# Binder mutations at a helical site on an HD domain-containing protein

The site on this HD domain-containing protein from leotiomyceta posed a problem of mixed chemistry. Its helices presented leucine, valine and alanine side chains close to acidic and basic groups, so a binder had to cover nonpolar surface while accommodating charges that are costly to remove from water.

Target sequence: MAGRLSPGRAITLQHFPEWTYDPETLLLAALLHDIGTTDENQSSTRLSFEFKGGFISLDVLASLGADLPQREAVCETIIRHQDLGDTGSITTLTAVIHFATVLDNAGLYPELVHPETIKDVTKRYPRNGWTGCFAGVIRRECEGKPWANTTRIEGFAEMVEGNRAMQPFD

Starting minibinder, 70 residues: MDFDYPFSSDSEEQRRIRSSIFSVLAFAFELGGLPSTERLVRRARELLKAIGFDVSPEEVEELLEDALRR

Predicted complex (target, then binder):
Amino acid sequence: MAGRLSPGRAITLQHFPEWTYDPETLLLAALLHDIGTTDENQSSTRLSFEFKGGFISLDVLASLGADLPQREAVCETIIRHQDLGDTGSITTLTAVIHFATVLDNAGLYPELVHPETIKDVTKRYPRNGWTGCFAGVIRRECEGKPWANTTRIEGFAEMVEGNRAMQPFD
Amino acid sequence: MDFDYPFSSDSEEQRRIRSSIFSVLAFAFELGGLPSTERLVRRARELLKAIGFDVSPEEVEELLEDALRR
């Protein structure tokens, strides 16, 4: 069971090598995706933290000279990066960031990356209990913002706490 | 100039999420097959500086090069 992809996931993996996207835009989205989770950014807004992060990213990227299509691609990706739903469609950019973030936060699809990648990055950048920290972000969001998009992911904090792939490196 | 938009002035928040940001970057490069180029390194440094993230140029370069080894 572990390390085996379903037929749908195998199809997704085949799409990544052949999908086209701007490398710079992927970099920007990865670097900005958690900007809405800081204490101030999360607590100072009625917006869901993903939405706030996307909107901050529009402003930051404009100040760095990014054109509108790039800024909007990053914003859309950040807003949707933890959308666990299985309906509709997303861009290749959003899909790559989505899979990267659900592995990091919830331990989903660890077979998509080489195990040495997990070891190397967590050695360089120690997690320092990130799994528990992010579960706390989710719980604070749902408690303080009962309307937040985060609340539609049933059991999300528990899912994050059950992260078997990344927990050994916490 | 005082830019507090992206992160608070409290560096503890940067440390709290540092692992997540760089883990996701490493995973995204592996999943997407991104090349590490001098242009991408410069752009990453510009963004990290703009949002107040305290990371040296060498750390950014090493992360991007490590992602290519996968």
């Amino acid at each position: 069971m572990a390390g085996r992809l379903s037929p749908g996931r195998a199809i997704t993996l085949q799409h990544f090598p052949e999908w086209t996207y701007d490398p710079e835009t992927l970099l920007l989205a990865a670097l900005l995706h958690d900007i809405g989770t800081t204490d101030e950014n999360q607590s100072s807004t009625r917006l869901s933290f993903e939405f706030k992060g996307g909107f901050i990213s529009l402003d930051v990227l404009a100040s760095l000279g990014a054109d509108l299509p790039q800024r909007e691609a990053v914003c859309e990706t950040i807003i949707r990066h933890q959308d666990l739903g299985d309906t509709g469609s997303i861009t290749t950019l959003t899909a790559v960031i989505h899979f990267a973030t659900v592995l990091d936060n919830a331990g989903l699809y660890p077979e998509l990356v080489h195990p040495e990648t997990i070891k190397d990055v967590t050695k360089r950048y120690p997690r320092n209990g990130w799994t528990g920290c992010f579960a706390g972000v989710i719980r604070r969001e749902c408690e303080g913002k009962p309307w937040a998009n985060t609340t539609r992911i049933e059991g999300f904090a528990e899912m994050v706490e059950g992260n078997r792939a990344m927990q050994p490196f916490d | 100039m005082d830019f507090d938009y992206p992160f608070s002035s409290d560096s503890e928040e940067q440390r709290r999420i540092r692992s997540s940001i760089f883990s996701v970057l490493a995973f995204a490069f592996e999943l997407g097959g991104l090349p590490s180029t001098e242009r991408l390194v410069r752009r990453a440094r510009e963004l990290l500086k703009a949002i107040g993230f305290d990371v040296s140029p060498e750390e950014v370069e090493e992360l991007l090069e490590d992602a290519l080894r996968r």

All structures and binding outcomes were predicted from modelled interfaces, not measured. At the start, the binder's first helix made most of the contacts, its second lay against target Leu27, Leu31 and Leu64, and its third reached target Arg124. Each variant was built on the best design so far, and mutations always refer to the binder.

## 1. Pro6Leu and Ile21Asn

The variant carrying Pro6Leu and Ile21Asn underperformed the starting design in silico and was dropped. In the binder's first helix, Asn21 stayed against target Leu31 and hydrogen-bonded to its backbone, while loop residue 6 lost contact with target Ile35. The new bond may not have repaid the cost of burying an amide, although neither mutation was isolated.

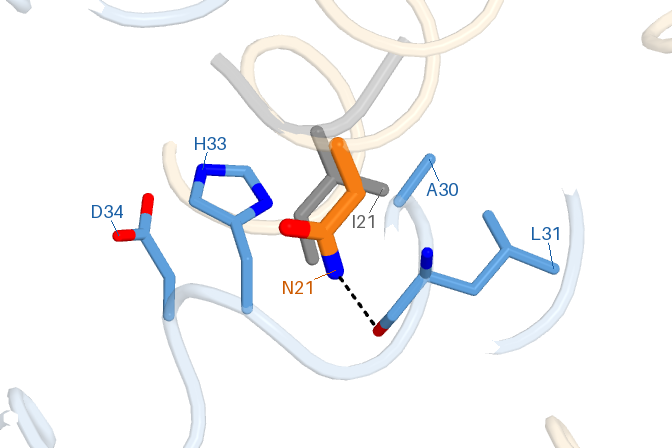
Ile21Asn, with the old side chain in gray, the new one in orange and target Ala30, Leu31, His33 and Asp34 in blue. Here and below, any dashes link polar atoms that lie close in one sampled model; the description keeps to bonds found in a majority of the models.

## 2. Ala26Met and Leu34Glu

Ala26Met with Leu34Glu also underperformed in silico, leaving the starting design in place. Binder Met26 reached only target Val121, as alanine had. Leu34, in the loop after the binder's first helix, had covered target Tyr21, Pro23 and Leu26, whereas glutamate retained only Pro23. A carboxylate probably suited this nonpolar patch poorly.

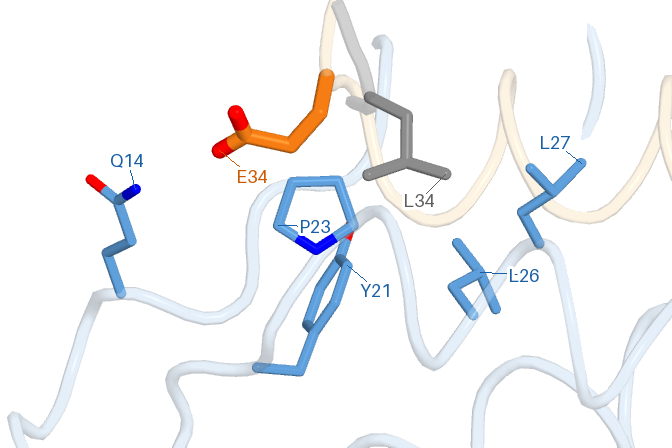
Leu34Glu beside target Tyr21, Pro23 and Leu26.

## 3. Pro6Leu and Leu31Ile

Together, Pro6Leu and Leu31Ile roughly matched the starting design in silico and were not kept. Binder Ile31 preserved the contacts with target Phe99, Ala100, Leu112 and Val113 and added Val96, suggesting that this patch accepted either isomer. This time binder Leu6 remained against target Ile35.

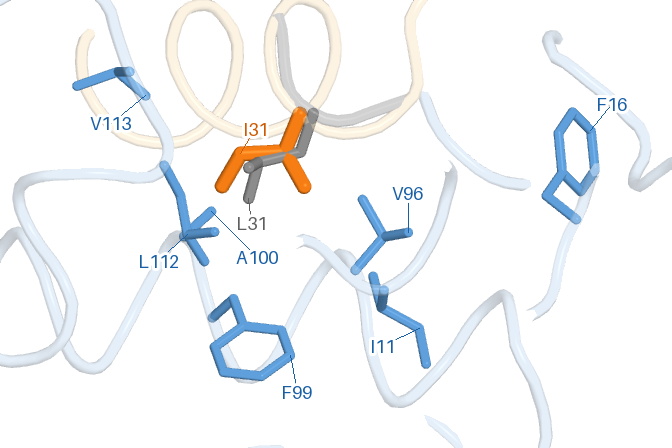
Leu31Ile among target Val96, Phe99, Ala100, Leu112 and Val113.

## 4. Ile21Glu, Leu25Ala and Glu46Ser

The combination of Ile21Glu, Leu25Ala and Glu46Ser underperformed by a wide margin in silico and was discarded. Binder Glu21 hydrogen-bonded to the backbone of target Asp34 but brought a charge against target Leu31. Shortening binder Leu25 largely removed its packing with target Leu27 and Ala30, while position 46 remained peripheral. Charge burial and lost packing plausibly compounded each other.

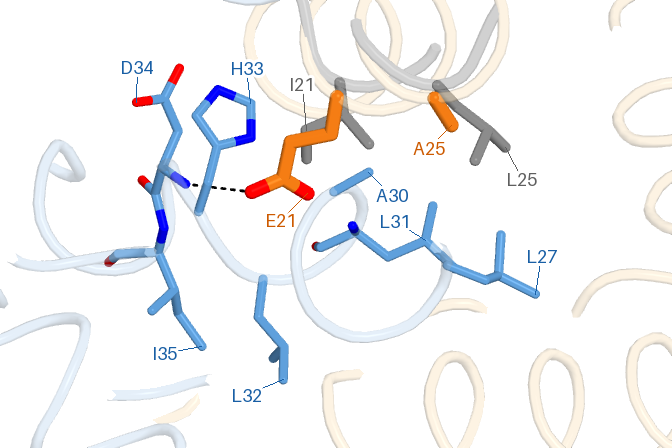
Ile21Glu and Leu25Ala with target Leu27, Ala30, Leu31 and Asp34.

## 5. Arg16Val and Ile21Lys

With Arg16Val and Ile21Lys, the binder underperformed the starting design in silico, and neither was retained. Binder Lys21 formed a salt bridge with target Asp34 and a hydrogen bond to the backbone of target Leu31. Binder Val16 touched target Asn128 and Trp130 as well as Cys133. These gains did not explain the outcome, but another setback with a polar residue at binder position 21 suggested a desolvation cost there.

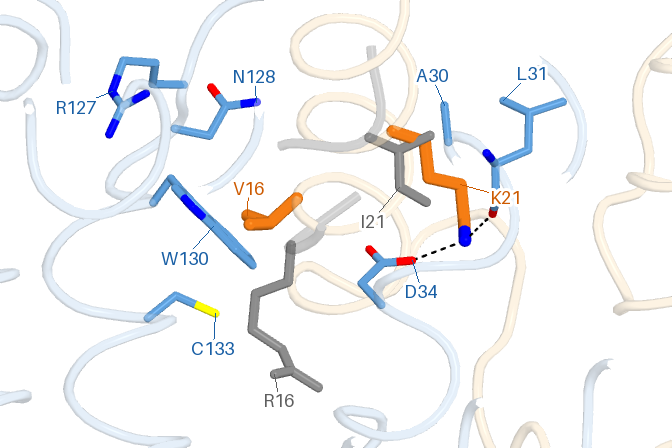
Arg16Val and Ile21Lys with target Leu31, Asp34, Trp130 and Cys133.

## 6. Ile21Val and Asp66Asn

Ile21Val plus Asp66Asn left performance in silico essentially unchanged, so the starting design stood. Valine maintained the contact with target Leu31, consistent with a preference for nonpolar side chains. In the binder's third helix, Asn66 gave up the salt bridge to target Arg124 with no evident net penalty.

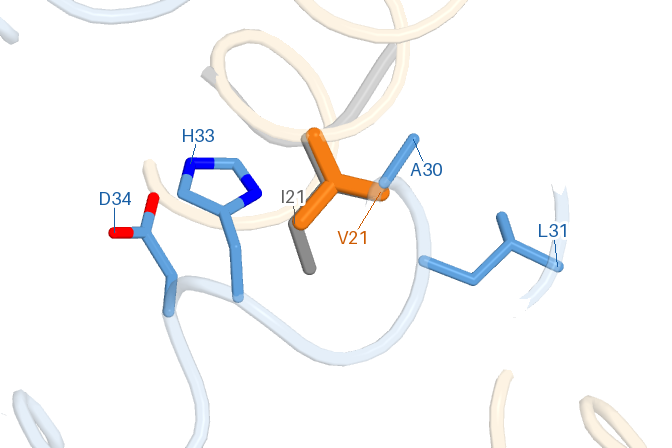
Ile21Val near target Ala30, Leu31, His33 and Asp34.

## 7. Phe27His and Ala28Leu

Pairing Phe27His with Ala28Leu gave a variant that underperformed in silico and was set aside. Binder Phe27 had occupied a largely nonpolar pocket. Histidine hydrogen-bonded to target Asp104 there but no longer reached Val113, Thr117 or Ile118. Binder Leu28 pressed against target Ala30, Val96, Ile97 and Ala100, where alanine had made only glancing contact. Either a less filled pocket or crowding by leucine could have been responsible.

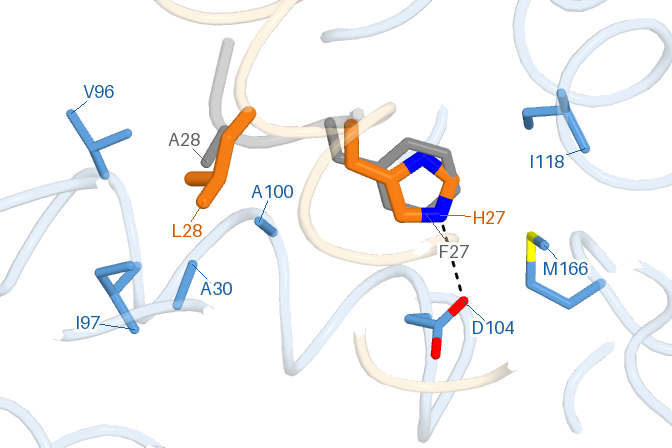
Phe27His and Ala28Leu with target Val96, Ile97, Ala100, Asp104 and Ile118.

## 8. Glu13His and Ser23Arg

The variant carrying Glu13His and Ser23Arg outperformed the starting design in silico and became the best design so far. Where serine had only grazed the target, binder Arg23 extended along target Val121 and Thr122, formed a salt bridge with Asp104 and hydrogen-bonded to the backbones of Tyr125 and Pro126, despite approaching Arg127. Binder His13 removed a negative charge near target Asp39 and bonded to the backbone of Thr37. Both first-helix mutations plausibly suited their acidic neighbours, and neither could be credited alone.

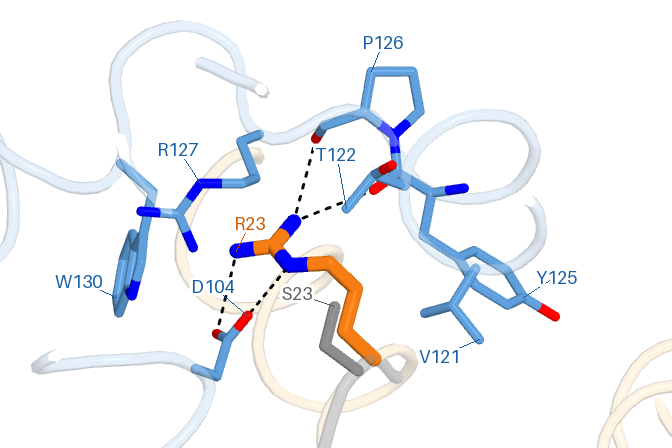
Ser23Arg among target Asp104, Val121, Tyr125, Pro126 and Arg127.

## 9. Phe27His and Leu63Ile

Phe27His with Leu63Ile performed on a par with the best design so far in silico and was not adopted. Histidine retained target Ala100, Leu103 and Val121 but lost the rest of the pocket, and binder Ile63 drew back from target Tyr125. The contacts did not explain this tolerance. It hinted that Ala28Leu had contributed to the setback in variant 7, although the backgrounds differed.

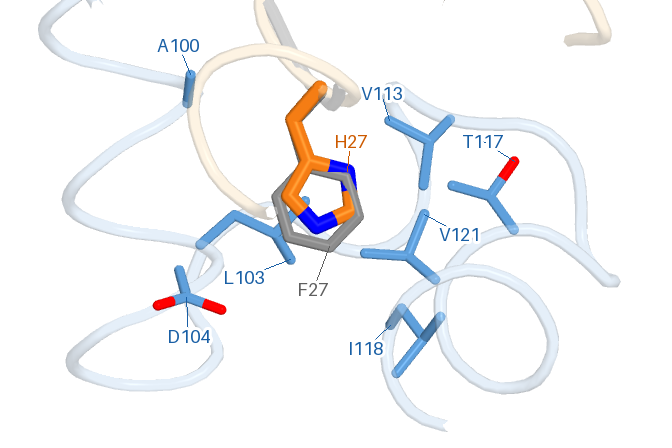
Phe27His with target Ala100, Leu103, Asp104 and Val121.

## 10. Leu34Tyr, Pro35Gln and Leu47Met

Introducing Leu34Tyr, Pro35Gln and Leu47Met made little difference in silico, and none was carried forward. Binder Tyr34 covered the same patch as leucine and bonded to the backbone of target Tyr21, while position 35 still made no lasting contact. In the binder's second helix, Met47 added target Val60 and Leu61 to its neighbours, but binder Ile51 lost Val60. Nonpolar packing seemed mainly to have been redistributed.

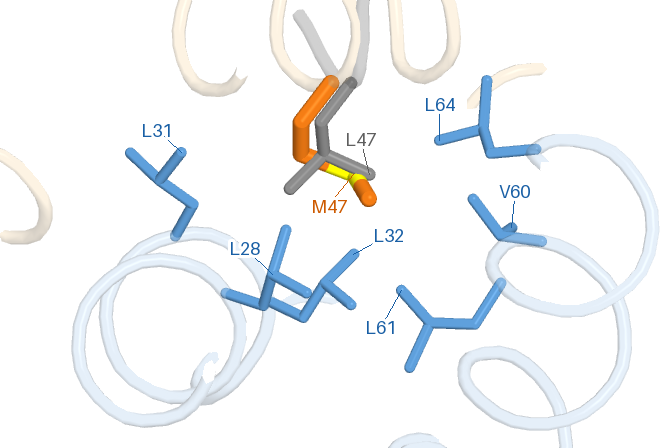
Leu47Met among target Leu28, Leu31, Leu32, Val60, Leu61 and Leu64.

## 11. Gln14Tyr and Asp66Glu

Gln14Tyr and Asp66Glu together underperformed in silico and were dropped. Binder Tyr14 settled against target Thr38 and Asp39, while binder His13 lost its packing on both. The longer acid at binder position 66 no longer formed a salt bridge with target Arg124 and lay near target Asp120, so charge repulsion may have contributed.

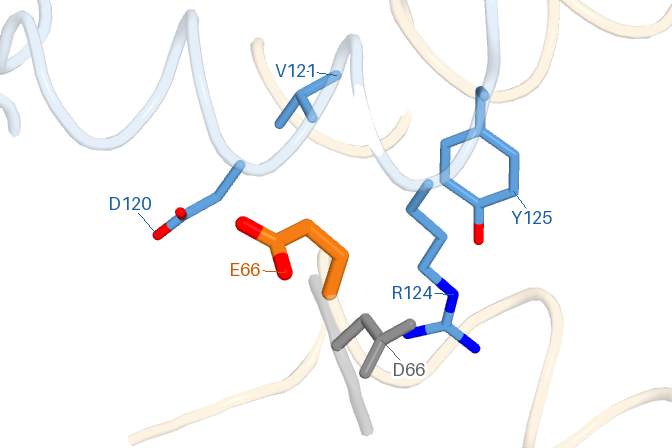
Asp66Glu beside target Asp120, Val121, Arg124 and Tyr125.

## 12. Arg23Ile and Leu34Val

The variant with Arg23Ile and Leu34Val ran about level in silico with the best design so far and did not replace it. Binder Ile23 touched target Val121 and Arg127 but lacked arginine's salt bridge and backbone hydrogen bonds, and binder Val34 lost target Leu26. Arginine's polar contacts may have been offset by desolvation and by its proximity to target Arg127.

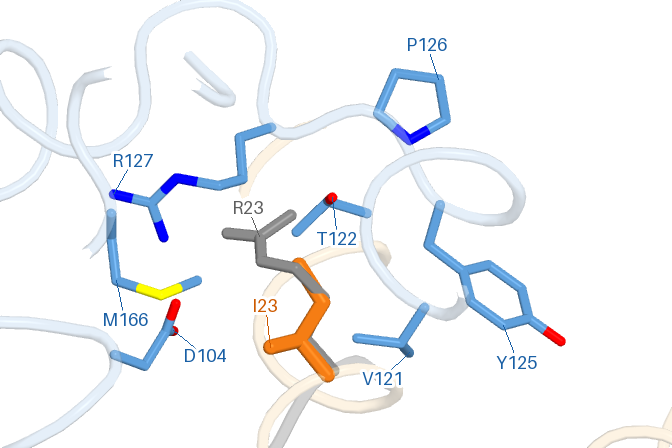
Arg23Ile with target Asp104, Val121, Tyr125 and Arg127.

## 13. Val24Ser, Ala28Val and Arg43Tyr

Combined, Val24Ser, Ala28Val and Arg43Tyr underperformed in silico and were not kept. Binder Ser24 only brushed target His33, Ala100 and Thr101, against which valine had sat closely, while binder Val28 added target Val96. On the second helix, Tyr43 exchanged a salt bridge with target Glu24 and a backbone hydrogen bond to target Leu64 for packing on Leu28 and Leu64. Either loss, or the added bulk at position 28, could have mattered.

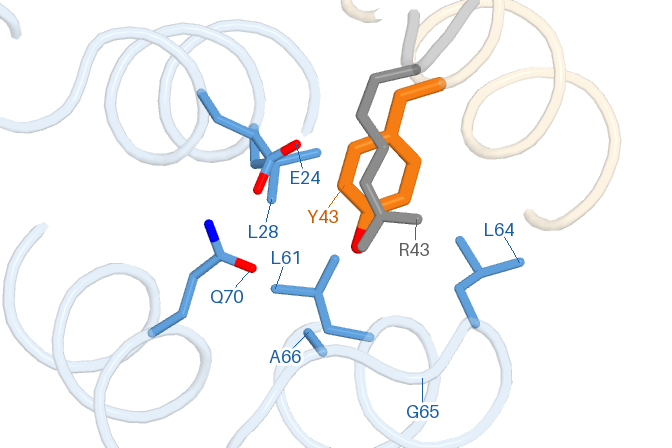
Arg43Tyr near target Glu24, Leu28 and Leu64.

## 14. Arg23Thr and Leu34Val

Arg23Thr with Leu34Val roughly equalled the best design so far in silico, so the binder kept Arg23 and Leu34. Threonine contacted only target Val121, and valine scarcely reached the patch around target Pro23. As in variant 12, the salt bridge to target Asp104 appeared dispensable, which cautioned against attributing the gain in variant 8 to arginine alone.

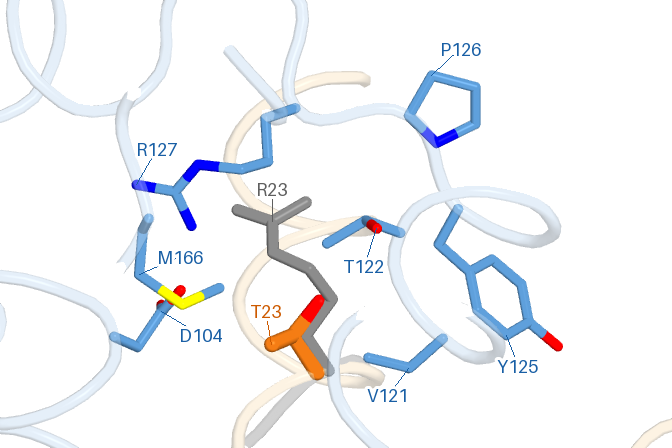
Arg23Thr with target Asp104, Val121, Thr122 and Arg127.

## 15. Pro6Leu and Asp66Ile

With Pro6Leu and Asp66Ile, the binder outperformed the best design so far in silico, and both were carried forward. Binder Leu6 kept target Ile35 and traded Thr38 for Ile56, which binder Phe3 released. Binder Ile66 packed against target Arg124 in place of the salt bridge, plausibly using arginine's nonpolar stem. Pro6Leu had appeared earlier without a gain, which pointed tentatively to Ile66, although its partners and background had differed.

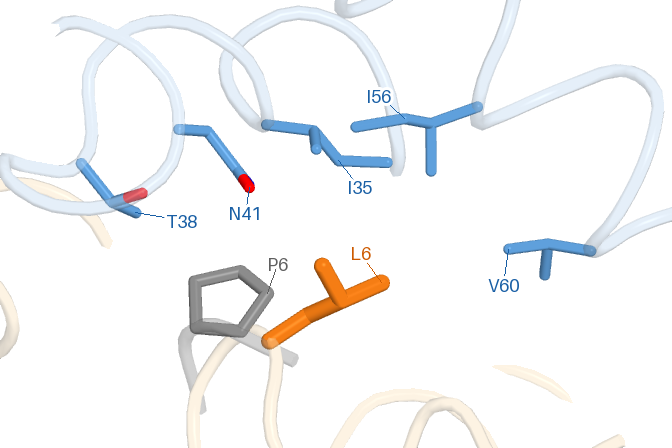
Pro6Leu near target Ile35, Thr38 and Ile56.

## 16. Ile17Glu, Arg43Lys and Ile66Met

The set of Ile17Glu, Arg43Lys and Ile66Met underperformed heavily in silico and was discarded. Binder Glu17 hydrogen-bonded to target Thr37 but lost Thr38 and placed a charge against Trp130. Binder Lys43 kept the salt bridge with target Glu24 without the backbone bond to Leu64, and binder Met66 spread onto target Asp120 and Val121. Partial burial of the carboxylate was a plausible cause, though not an isolated one.

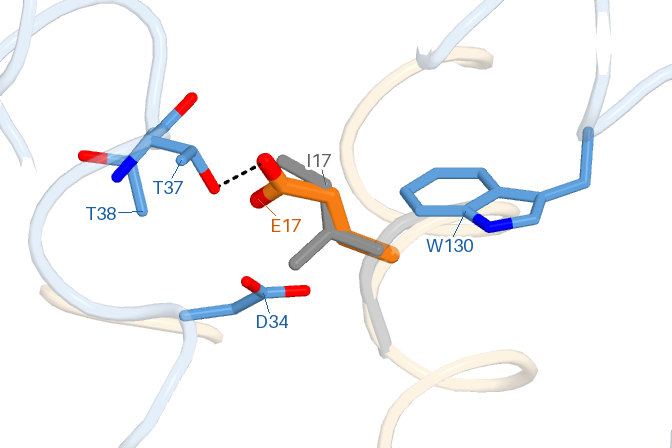
Ile17Glu beside target Asp34, Thr37, Thr38 and Trp130.

## 17. Phe27Trp and Gly32Ala

Phe27Trp plus Gly32Ala was about neutral in silico, and the best design so far stood. The larger ring reached target Val113 and Thr122 and hydrogen-bonded to Asp104, but lost Met166. Binder Ala32 met target Tyr21, while binder Leu34 lost target Leu26. The pocket apparently had room for tryptophan, although the added contacts brought no net gain.

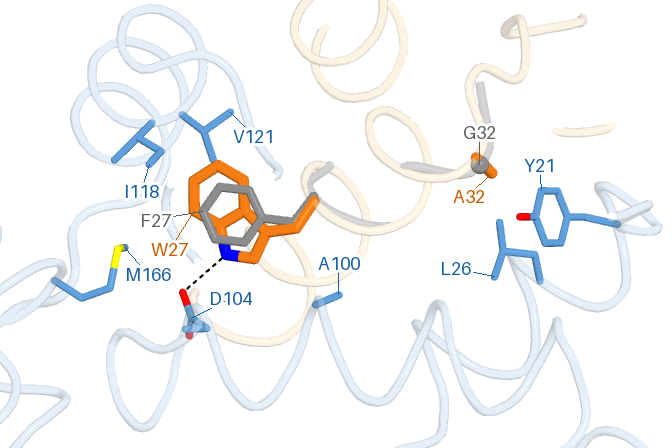
Phe27Trp and Gly32Ala with target Tyr21, Ala100, Asp104, Ile118 and Met166.

## 18. Ser20Glu, Phe27Trp and Glu30His

Together, Ser20Glu, Phe27Trp and Glu30His outperformed the best design so far in silico, and all were kept. Binder Trp27 again bonded to target Asp104, now retaining Met166. Binder His30 preserved the backbone bond to target His114, lost the bond to Thr117 and removed a negative charge. Binder Glu20 exchanged a hydrogen bond to target Asp104 for one to His33, despite lying near the acidic Asp34 and Asp104. Given variant 17, the gain may have required Glu20, His30 or both.

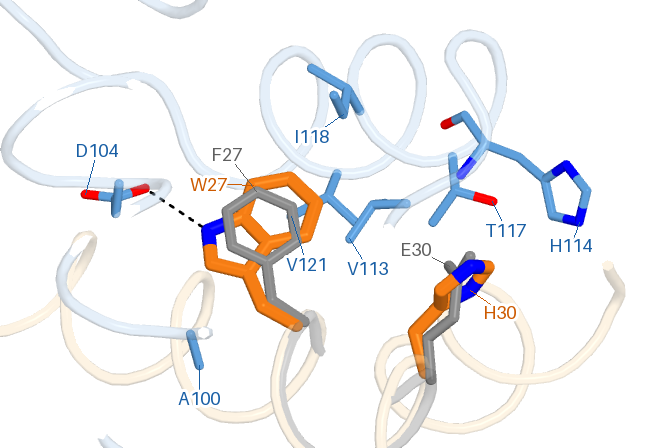
Phe27Trp and Glu30His with target Asp104, Val113, His114, Thr117 and Ile118.

## 19. Phe3Ile, Leu25Phe and Arg70Gln

The variant carrying Phe3Ile, Leu25Phe and Arg70Gln underperformed in silico and was dropped. Binder Phe25 added bulk without reaching beyond target Leu27, Ala30 and Leu31. Near the binder's ends, Ile3 lost target Asp59 and Gln70 gave up the salt bridge with target Asp120. Crowding or the lost terminal contacts could have accounted for the result.

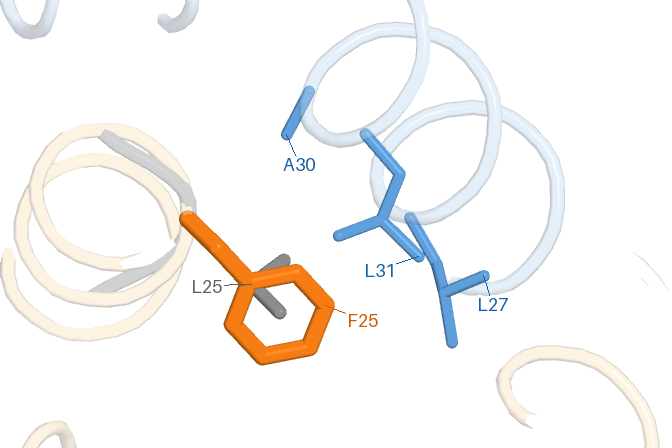
Leu25Phe against target Leu27, Ala30 and Leu31.

## The overall best design

Variant 18 was the overall best. It carried Pro6Leu, Glu13His, Ser20Glu, Ser23Arg, Phe27Trp, Glu30His and Asp66Ile, far outperformed the starting design in silico, and had a confidently predicted interface.

Final sequence: MDFDYLFSSDSEHQRRIRSEIFRVLAWAFHLGGLPSTERLVRRARELLKAIGFDVSPEEVEELLEIALRR

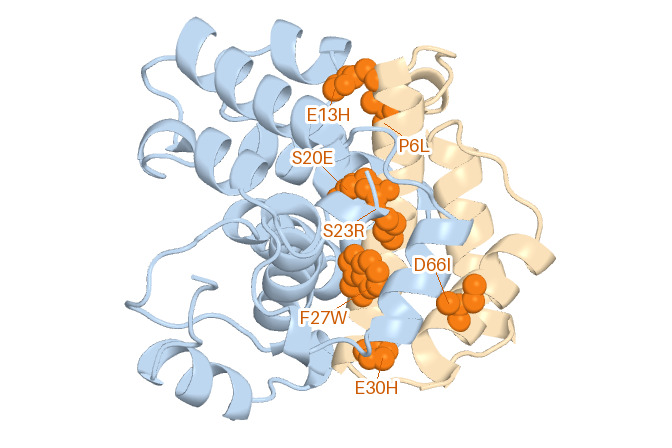
The final complex, with the target in pale blue, the binder in pale orange and side chains that differ from the start as orange spheres.

## What the predictions favored

The binder's first helix carried the modelled interface. The predictions favored nonpolar side chains along it: isoleucine at 17 against target Trp130, isoleucine or valine at 21 against target Leu31, valine at 24, leucine at 25, and leucine or isoleucine at 31. An aromatic ring at 27 occupied the pocket beside target Asp104. Beyond this helix, uncharged side chains at binder position 34 and leucine or methionine at 47 covered the target's other nonpolar patches.

Around that core, the favored combinations included binder His13, Glu20 and His30, with leucine at 6 and isoleucine at 66, although individual contributions were unresolved. They retained binder Arg43 and Arg70 opposite target Glu24 and Asp120, whereas position 23 tolerated arginine, isoleucine or threonine.

The predictions disfavored variants with polar or charged residues at binder positions 17, 21 or 24, glutamate at 34 or 66, a smaller or larger residue at 25, or more bulk than alanine at 28. Overall, they favored keeping the nonpolar core intact, even where a polar replacement offered a new hydrogen bond or salt bridge.